Interviewer: The starting design is a nanobody against the CRP-like cAMP-binding protein of Salinibacter ruber. How does it sit?

Target: MTERLARYLVEQVPTVLDNPPTVLTVELDIPKSVLAAELGTVPETLSRALRTLQDKDLIRTEDADIVLTDVRGLRHLVDSA

Starting design: QVQLQESGGGLVQAGGSLRLSCATSTHIFSFKAIAWFRQAPGKEREFVAVLIIGVRYTDYANSVKNRFTISRDNAKNTVYLQMNSLKPEDTAVYYCAAAVQRISSYDPEEYDNWGQGTQVTVSS

Here is the predicted structure of the unmutated complex.
């Protein structure tokens, strides 16, 4: 699940940027329960995946938003899986 | 089926301000990007500003940086262009455009939906 969440977040990064910013806020326009369903999981499993990425210093949560604190690190996680 | 409607254009003195609105007929999050373009008489349509949907990311043409601000109100399905410190060179028809697919450039061809345009005239 952590890889699927990281892939979702990386897919939100604008493709017009050849060198994207290190820090980027992803705005969730849907509740986390809906996001969990879209990723094929339940809210508790999504919450654990978010904590895992946050513990790795790859993201930070702010209310409904997810701040990608290391976009390149997220991409490496997705590419190495 | 998607409709974009610009408003807020008009005549203003140099140094003045205007706020353009782009109302969409559907929820903003159904798009991947919403942008403003402008076209002066005899010139090609040029990029002004873009707001990427799903992230907090905006970008601007160099000629309008620090003078124009693109923003949105999700509850109203509306995108705004705040235009400050207006110059005669800003005189143009301003178009709102929306893309349903991720964009890879700021070119007008990336956008599927266009408004009819609103005239902005800046007198010296």

Designer: All structures and outcomes here are computed, not measured. Numbering is sequential along each chain, with no antibody scheme.

The binder's CDR2 lies along a target strand, where G54 and R56 form backbone hydrogen bonds with the target's E27 and T25. Binder I52, V55 and Y57 cover a largely nonpolar patch around target P14, L17, L24 and V26. Binder R56 forms salt bridges with target E27 and D65, and framework R72 also pairs with E27. CDR3 meets the target from E11 to V16, and CDR1's F29 rests against target D29.

Interviewer: The first step combines G54→D in CDR2 with R102→N and I103→Y in CDR3. What happens?

Designer: Predicted affinity decreases, so the starting design stays. Originally, binder R102 bonds to the target backbone at E11 and V13, while I103 engages target T15 and V16. The variant has no reliable pose. An aspartate near target E27 might be repelled, but no single substitution can be blamed.

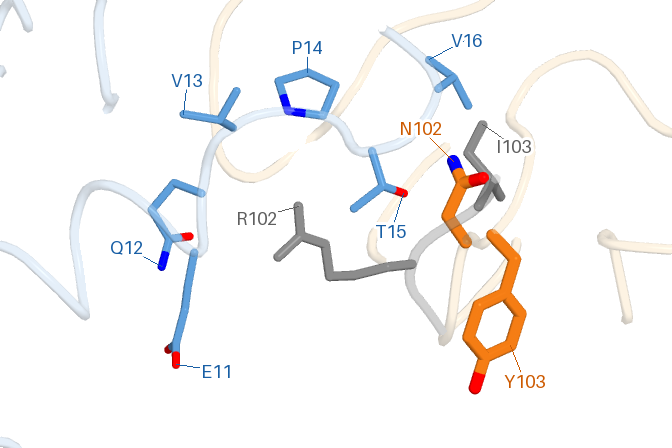
R102→N and I103→Y laid onto the earlier pose near target E11 to V16, with old side chains gray, new ones orange and target residues blue. In every panel, a dashed line is a polar contact in that particular model; a bond that most other predictions lack is treated as absent in the text.

Interviewer: What about F29→H in CDR1, with G54→R and Y57→R in CDR2?

Designer: This set also lowers predicted affinity and is dropped. It replaces the rings lying against target D29 and L17 with more polar groups. Lost packing could matter, but the modelled placement is too uncertain to say.

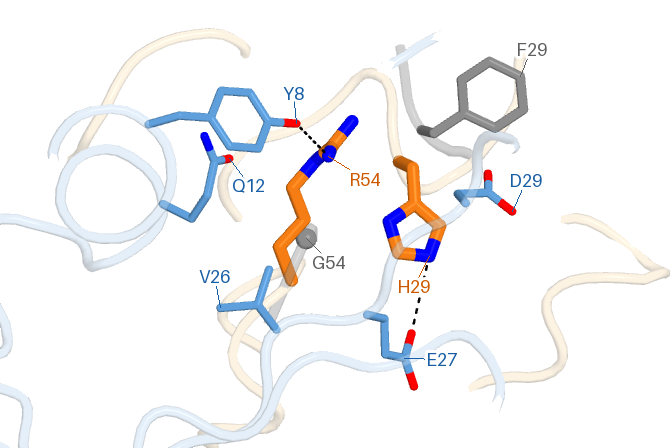
G54→R and F29→H with target Y8, Q12, V26, E27 and D29.

Interviewer: And I52→F alone, in CDR2?

Designer: Predicted affinity increases, making this the running best. Isoleucine touches target P14, whereas phenylalanine reaches V16 as well. The broader ring probably covers these nonpolar loop residues better, outweighing the loss of binder R102's bond to the target's V13 backbone.

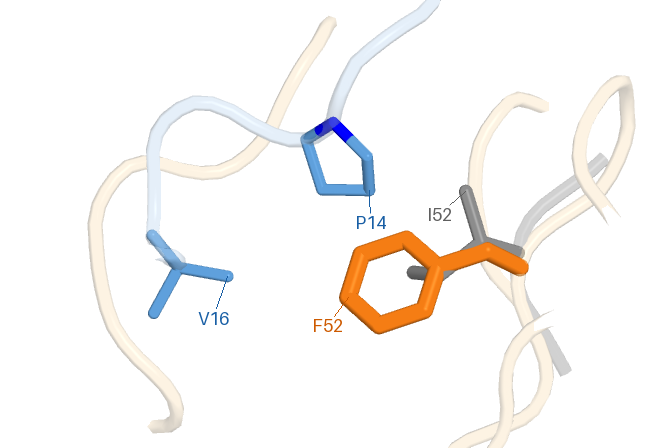
I52→F beside target P14 and V16.

Interviewer: How does F52→W fare alongside S105→L and Y106→V in CDR3?

Designer: They decrease predicted affinity and are set aside. Tryptophan keeps target P14 but loses V16. Binder L105 now leans on that valine, while V106 loses the hold tyrosine had on it. Binder R102 regains its bond to target V13, but I103 loses its bond to target T15. The cost may come from rearranging the fit along this loop.

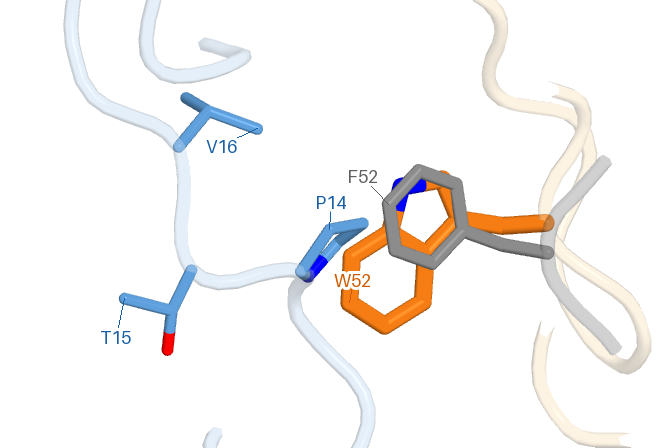
F52→W with target P14, T15 and V16.

Interviewer: What does R102→N do by itself?

Designer: Predicted affinity is about the same, so arginine stays. Arginine bonds to the target's E11 backbone and lies against E11 and T15, while the shorter asparagine only grazes that region. Binder I103 gains packing against target V16, which may compensate.

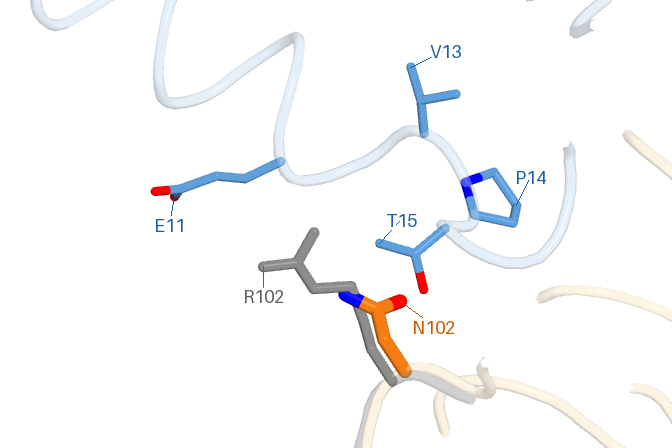
R102→N near target E11, V13, P14 and T15.

Interviewer: And Y57→W, back in CDR2?

Designer: There is little change in predicted affinity, and tyrosine is retained. Either ring sits against target L17, P21 and L24, so the extra bulk finds no new partner.

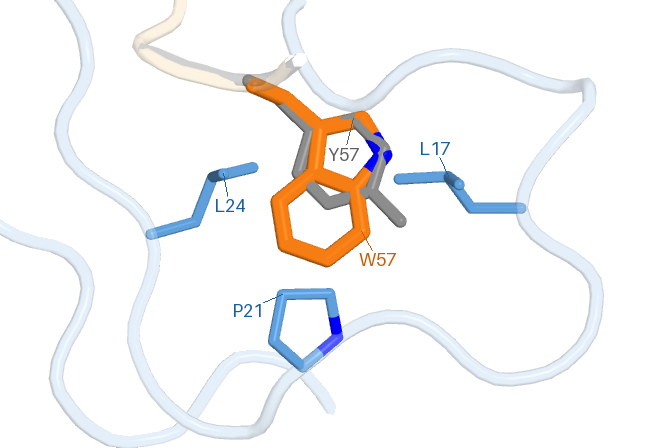
Y57→W with target L17, P21 and L24.

Interviewer: What comes of R102→Q?

Designer: It brings an increase in predicted affinity and joins the running best. The hydrogen bond to the target backbone moves from E11 to T15, contact with T15 persists, and binder I103 settles against target V16. Glutamine is one carbon longer than asparagine, which plausibly lets its amide reach backbone groups that the shorter residue cannot hold.

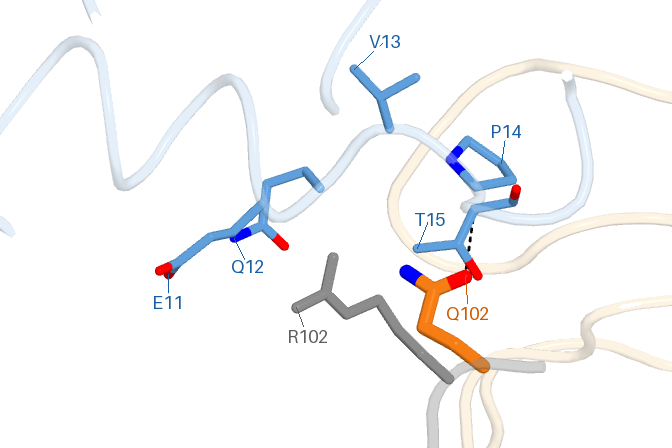
R102→Q alongside target E11 to T15.

Interviewer: What about F52→W on its own?

Designer: Predicted affinity decreases, so phenylalanine remains. Tryptophan still touches target P14 and V16, but binder Q102 loses its bond to target T15, and I103 comes away from target V16. The larger ring seems to disturb the neighbouring CDR3.

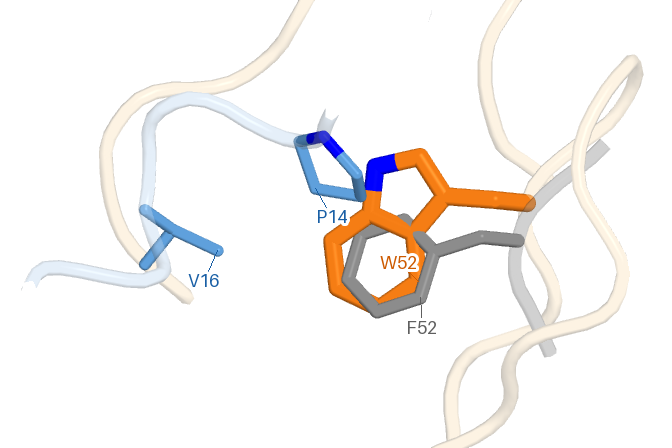
F52→W beside target P14 and V16.

Interviewer: This step combines Y57→L, Q102→Y and Y106→W. How does it compare?

Designer: Predicted affinity decreases sharply, and none is kept. Binder L57 adds target P14 to tyrosine's contacts, and binder W106 and F52 reach target L17. However, Y102 bonds to target Q12 in place of the T15 backbone, and binder I103 also loses its T15 bond. Extra nonpolar contact apparently cannot replace that anchoring, though the substitutions are not separated here.

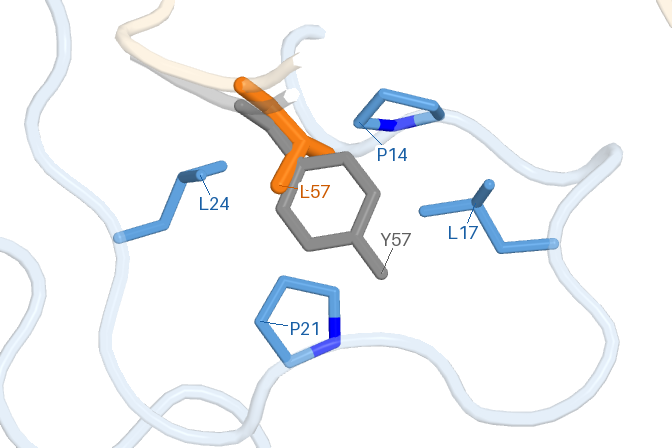
Y57→L among target P14, L17, P21 and L24.

Interviewer: And G54→K?

Designer: Predicted affinity holds roughly level, leaving glycine in place. The bond to target E27 runs between backbones and survives the added side chain. Binder F29 gains packing against E27 as binder R56 gives it up. There is evidently room for a long, positive residue, without a clear benefit from lysine.

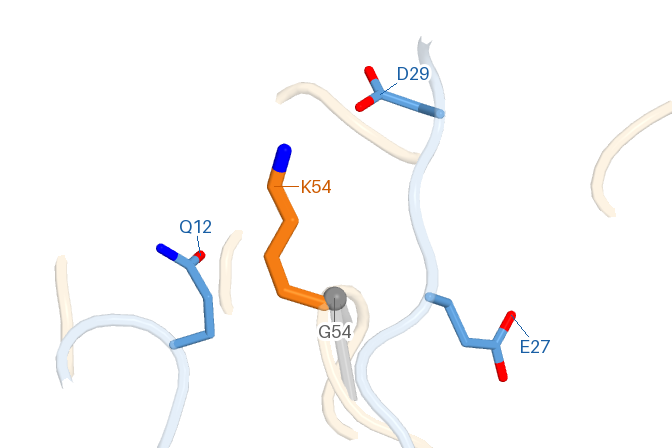
G54→K near target Q12, E27 and D29.

Interviewer: What happens with K32→R in CDR1, G54→R in CDR2 and Y111→F in CDR3?

Designer: Together they increase predicted affinity, and all enter the running best. R54 keeps the backbone bond to target E27. R32 brushes target E11, where lysine had no lasting contact, and position 111 stays out of the interface. Binder F29 spreads onto target E27 and L28, while R56 loses its packing against that glutamate. Arginines may suit this acidic neighbourhood, or F29's broader seat may help, but the credit belongs to the set.

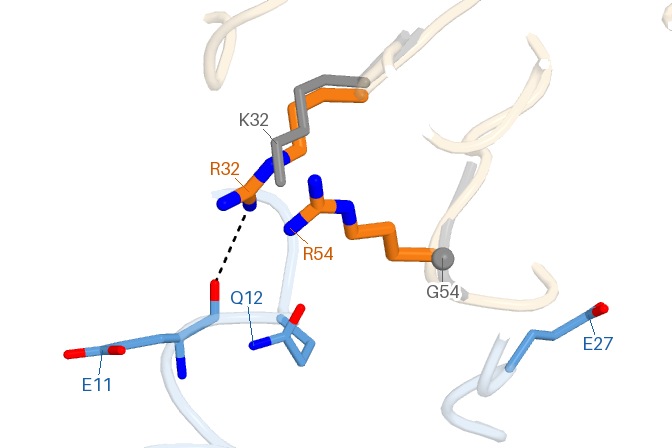
G54→R and K32→R with target E11, Q12 and E27.

Interviewer: How about F29→T and F52→P, with S104→D in CDR3?

Designer: The result is a large decrease in predicted affinity, so they are discarded. T29 hydrogen-bonds to target D29 but abandons E27 and L28, and P52 retains target P14 without V16. Binder D104 bonds to target T15 as Q102 lets go of it, and binder R54 gains a bond to target Q12. These new polar contacts probably fail to repay the missing aromatic surface and glutamine anchor. Proline may also strain CDR2.

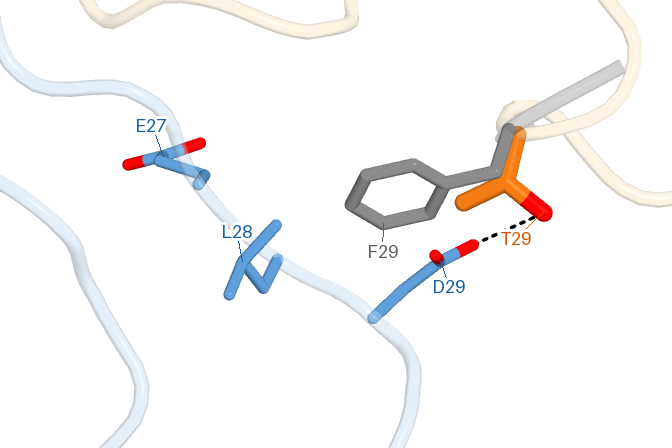
F29→T beside target E27, L28 and D29.

Interviewer: Further along CDR3, what do D107→S, P108→E and E109→S do?

Designer: They leave predicted affinity essentially unchanged and are not adopted. None of these positions holds a steady contact before or after, which likely explains why shuffling their charges matters little.

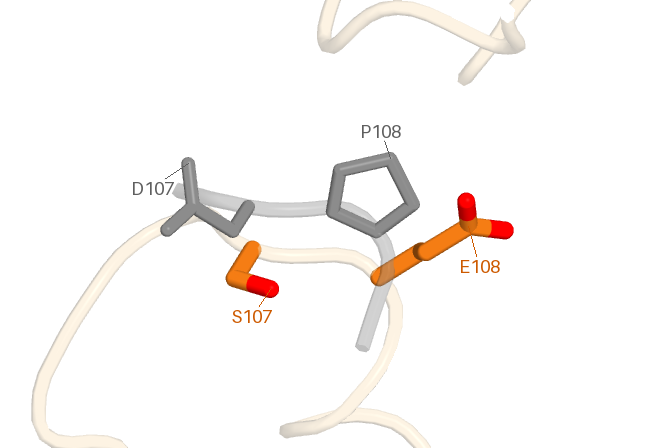
D107→S and P108→E, with no target residue close enough to draw.

Interviewer: And V100→R, also in CDR3?

Designer: Predicted affinity hardly moves, so valine stays. Neither side chain engages the target consistently, suggesting that added positive charge does little without a partner.

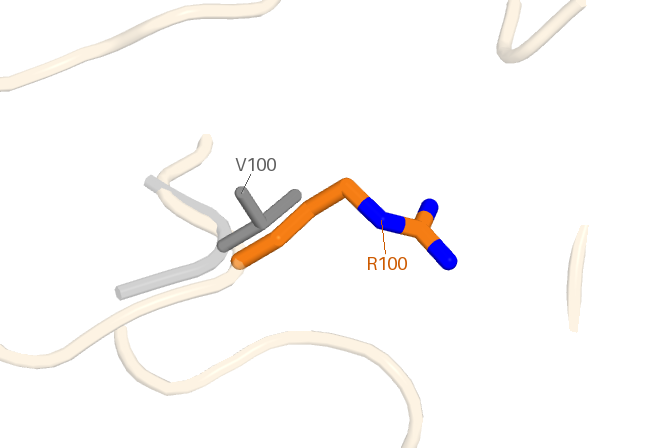
V100→R, with no target residue within drawing range.

Interviewer: What follows from F52→Y and V55→E in CDR2, plus S105→G?

Designer: Predicted affinity decreases steeply, and the running best stands. Beforehand, V55 nestles among target Q12, P14, L24 and V26, F52 covers target P14 and V16, and S105 skims that same V16. No dependable pose emerges afterwards. Burying glutamate in a mostly nonpolar patch is a plausible cause, but the added hydroxyl or a more flexible CDR3 could contribute.

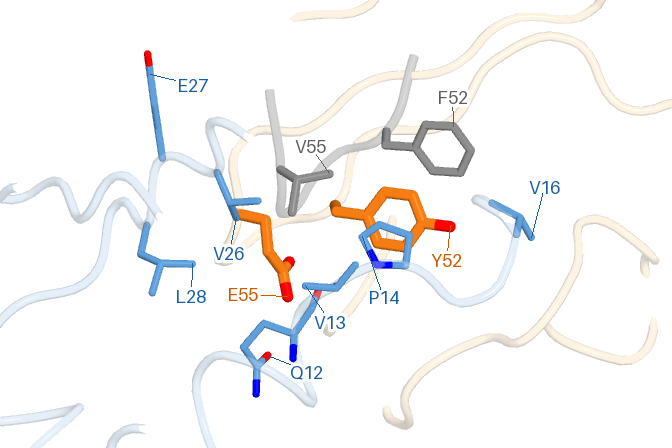
V55→E and F52→Y with target residues including Q12, P14, V16 and V26.

Interviewer: What about E109→S alone?

Designer: No real shift in predicted affinity appears, and glutamate is kept. Neither residue has a stable partner on the target, so removing the charge seems to cost nothing.

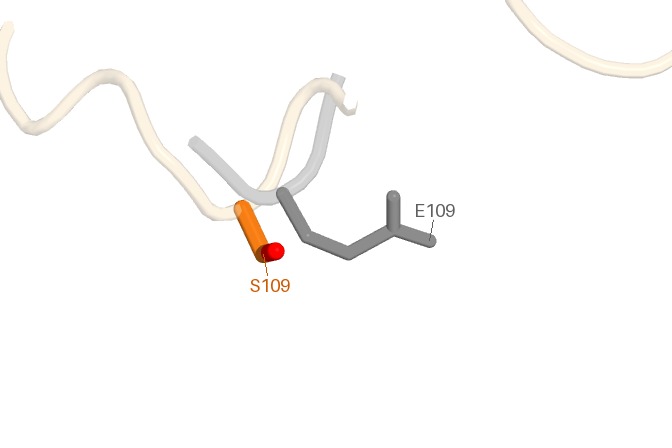
E109→S, with no target residue near enough to show.

Interviewer: And Y106→E?

Designer: That substitution decreases predicted affinity, so tyrosine remains. Its ring lies against target V16, while glutamate makes no lasting contact. A charged carboxylate is presumably a poor cover for valine's methyl groups.

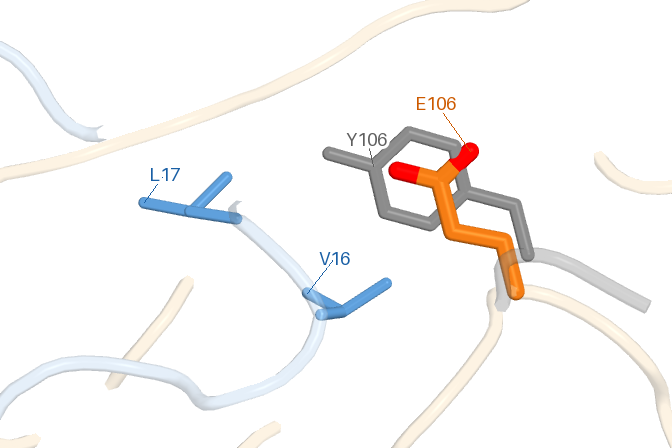
Y106→E near target V16 and L17.

Interviewer: Which design comes out best overall?

Designer: The one carrying K32→R, I52→F, G54→R, R102→Q and Y111→F. Its predicted affinity is far above the start's, and its interface is modelled with confidence.

Final design: QVQLQESGGGLVQAGGSLRLSCATSTHIFSFRAIAWFRQAPGKEREFVAVLFIRVRYTDYANSVKNRFTISRDNAKNTVYLQMNSLKPEDTAVYYCAAAVQQISSYDPEEFDNWGQGTQVTVSS

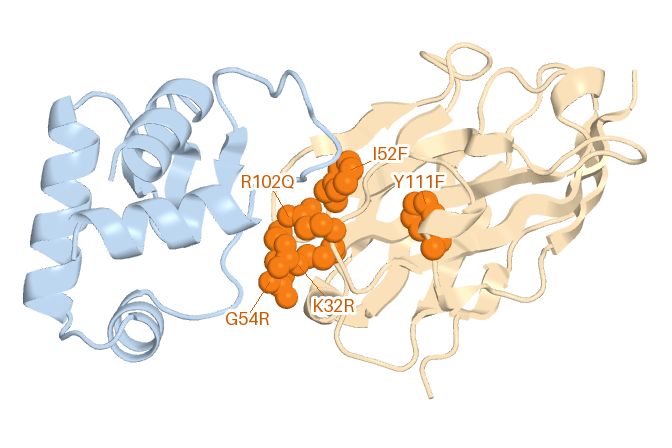
The final complex, with the target pale blue, the binder pale orange and side chains that differ from the start as orange spheres.

Interviewer: So what does this target want from a binder?

Designer: The predictions favor hydrogen bonds to its exposed backbone, surrounded by well-sized nonpolar groups. Binder positions 54 and 56 pair with the backbone of target E27 and T25. R56 supplies positive charge for target E27 and D65, joined at E27 by framework R72. Position 54 accommodates lysine or arginine.

For the target patch spanning P14, V16, L17, P21, L24 and V26, the favored binder has phenylalanine at 52, valine at 55, tyrosine or tryptophan at 57, and tyrosine at 106. Its F29 covers target E27 to D29. In CDR3, glutamine suits 102, bonding in the final model to the target backbone at E11, V13 and T15, while binder I103 secures target T15 and V16.

The predictions argue against tryptophan at 52 and glutamate at 106. Less directly, through combined substitutions, they discourage charge at 55, stripping the rings from 29 and 52, and sacrificing the bonds to target T15. The changes tried at binder 100 and 107 to 109 make little predicted difference.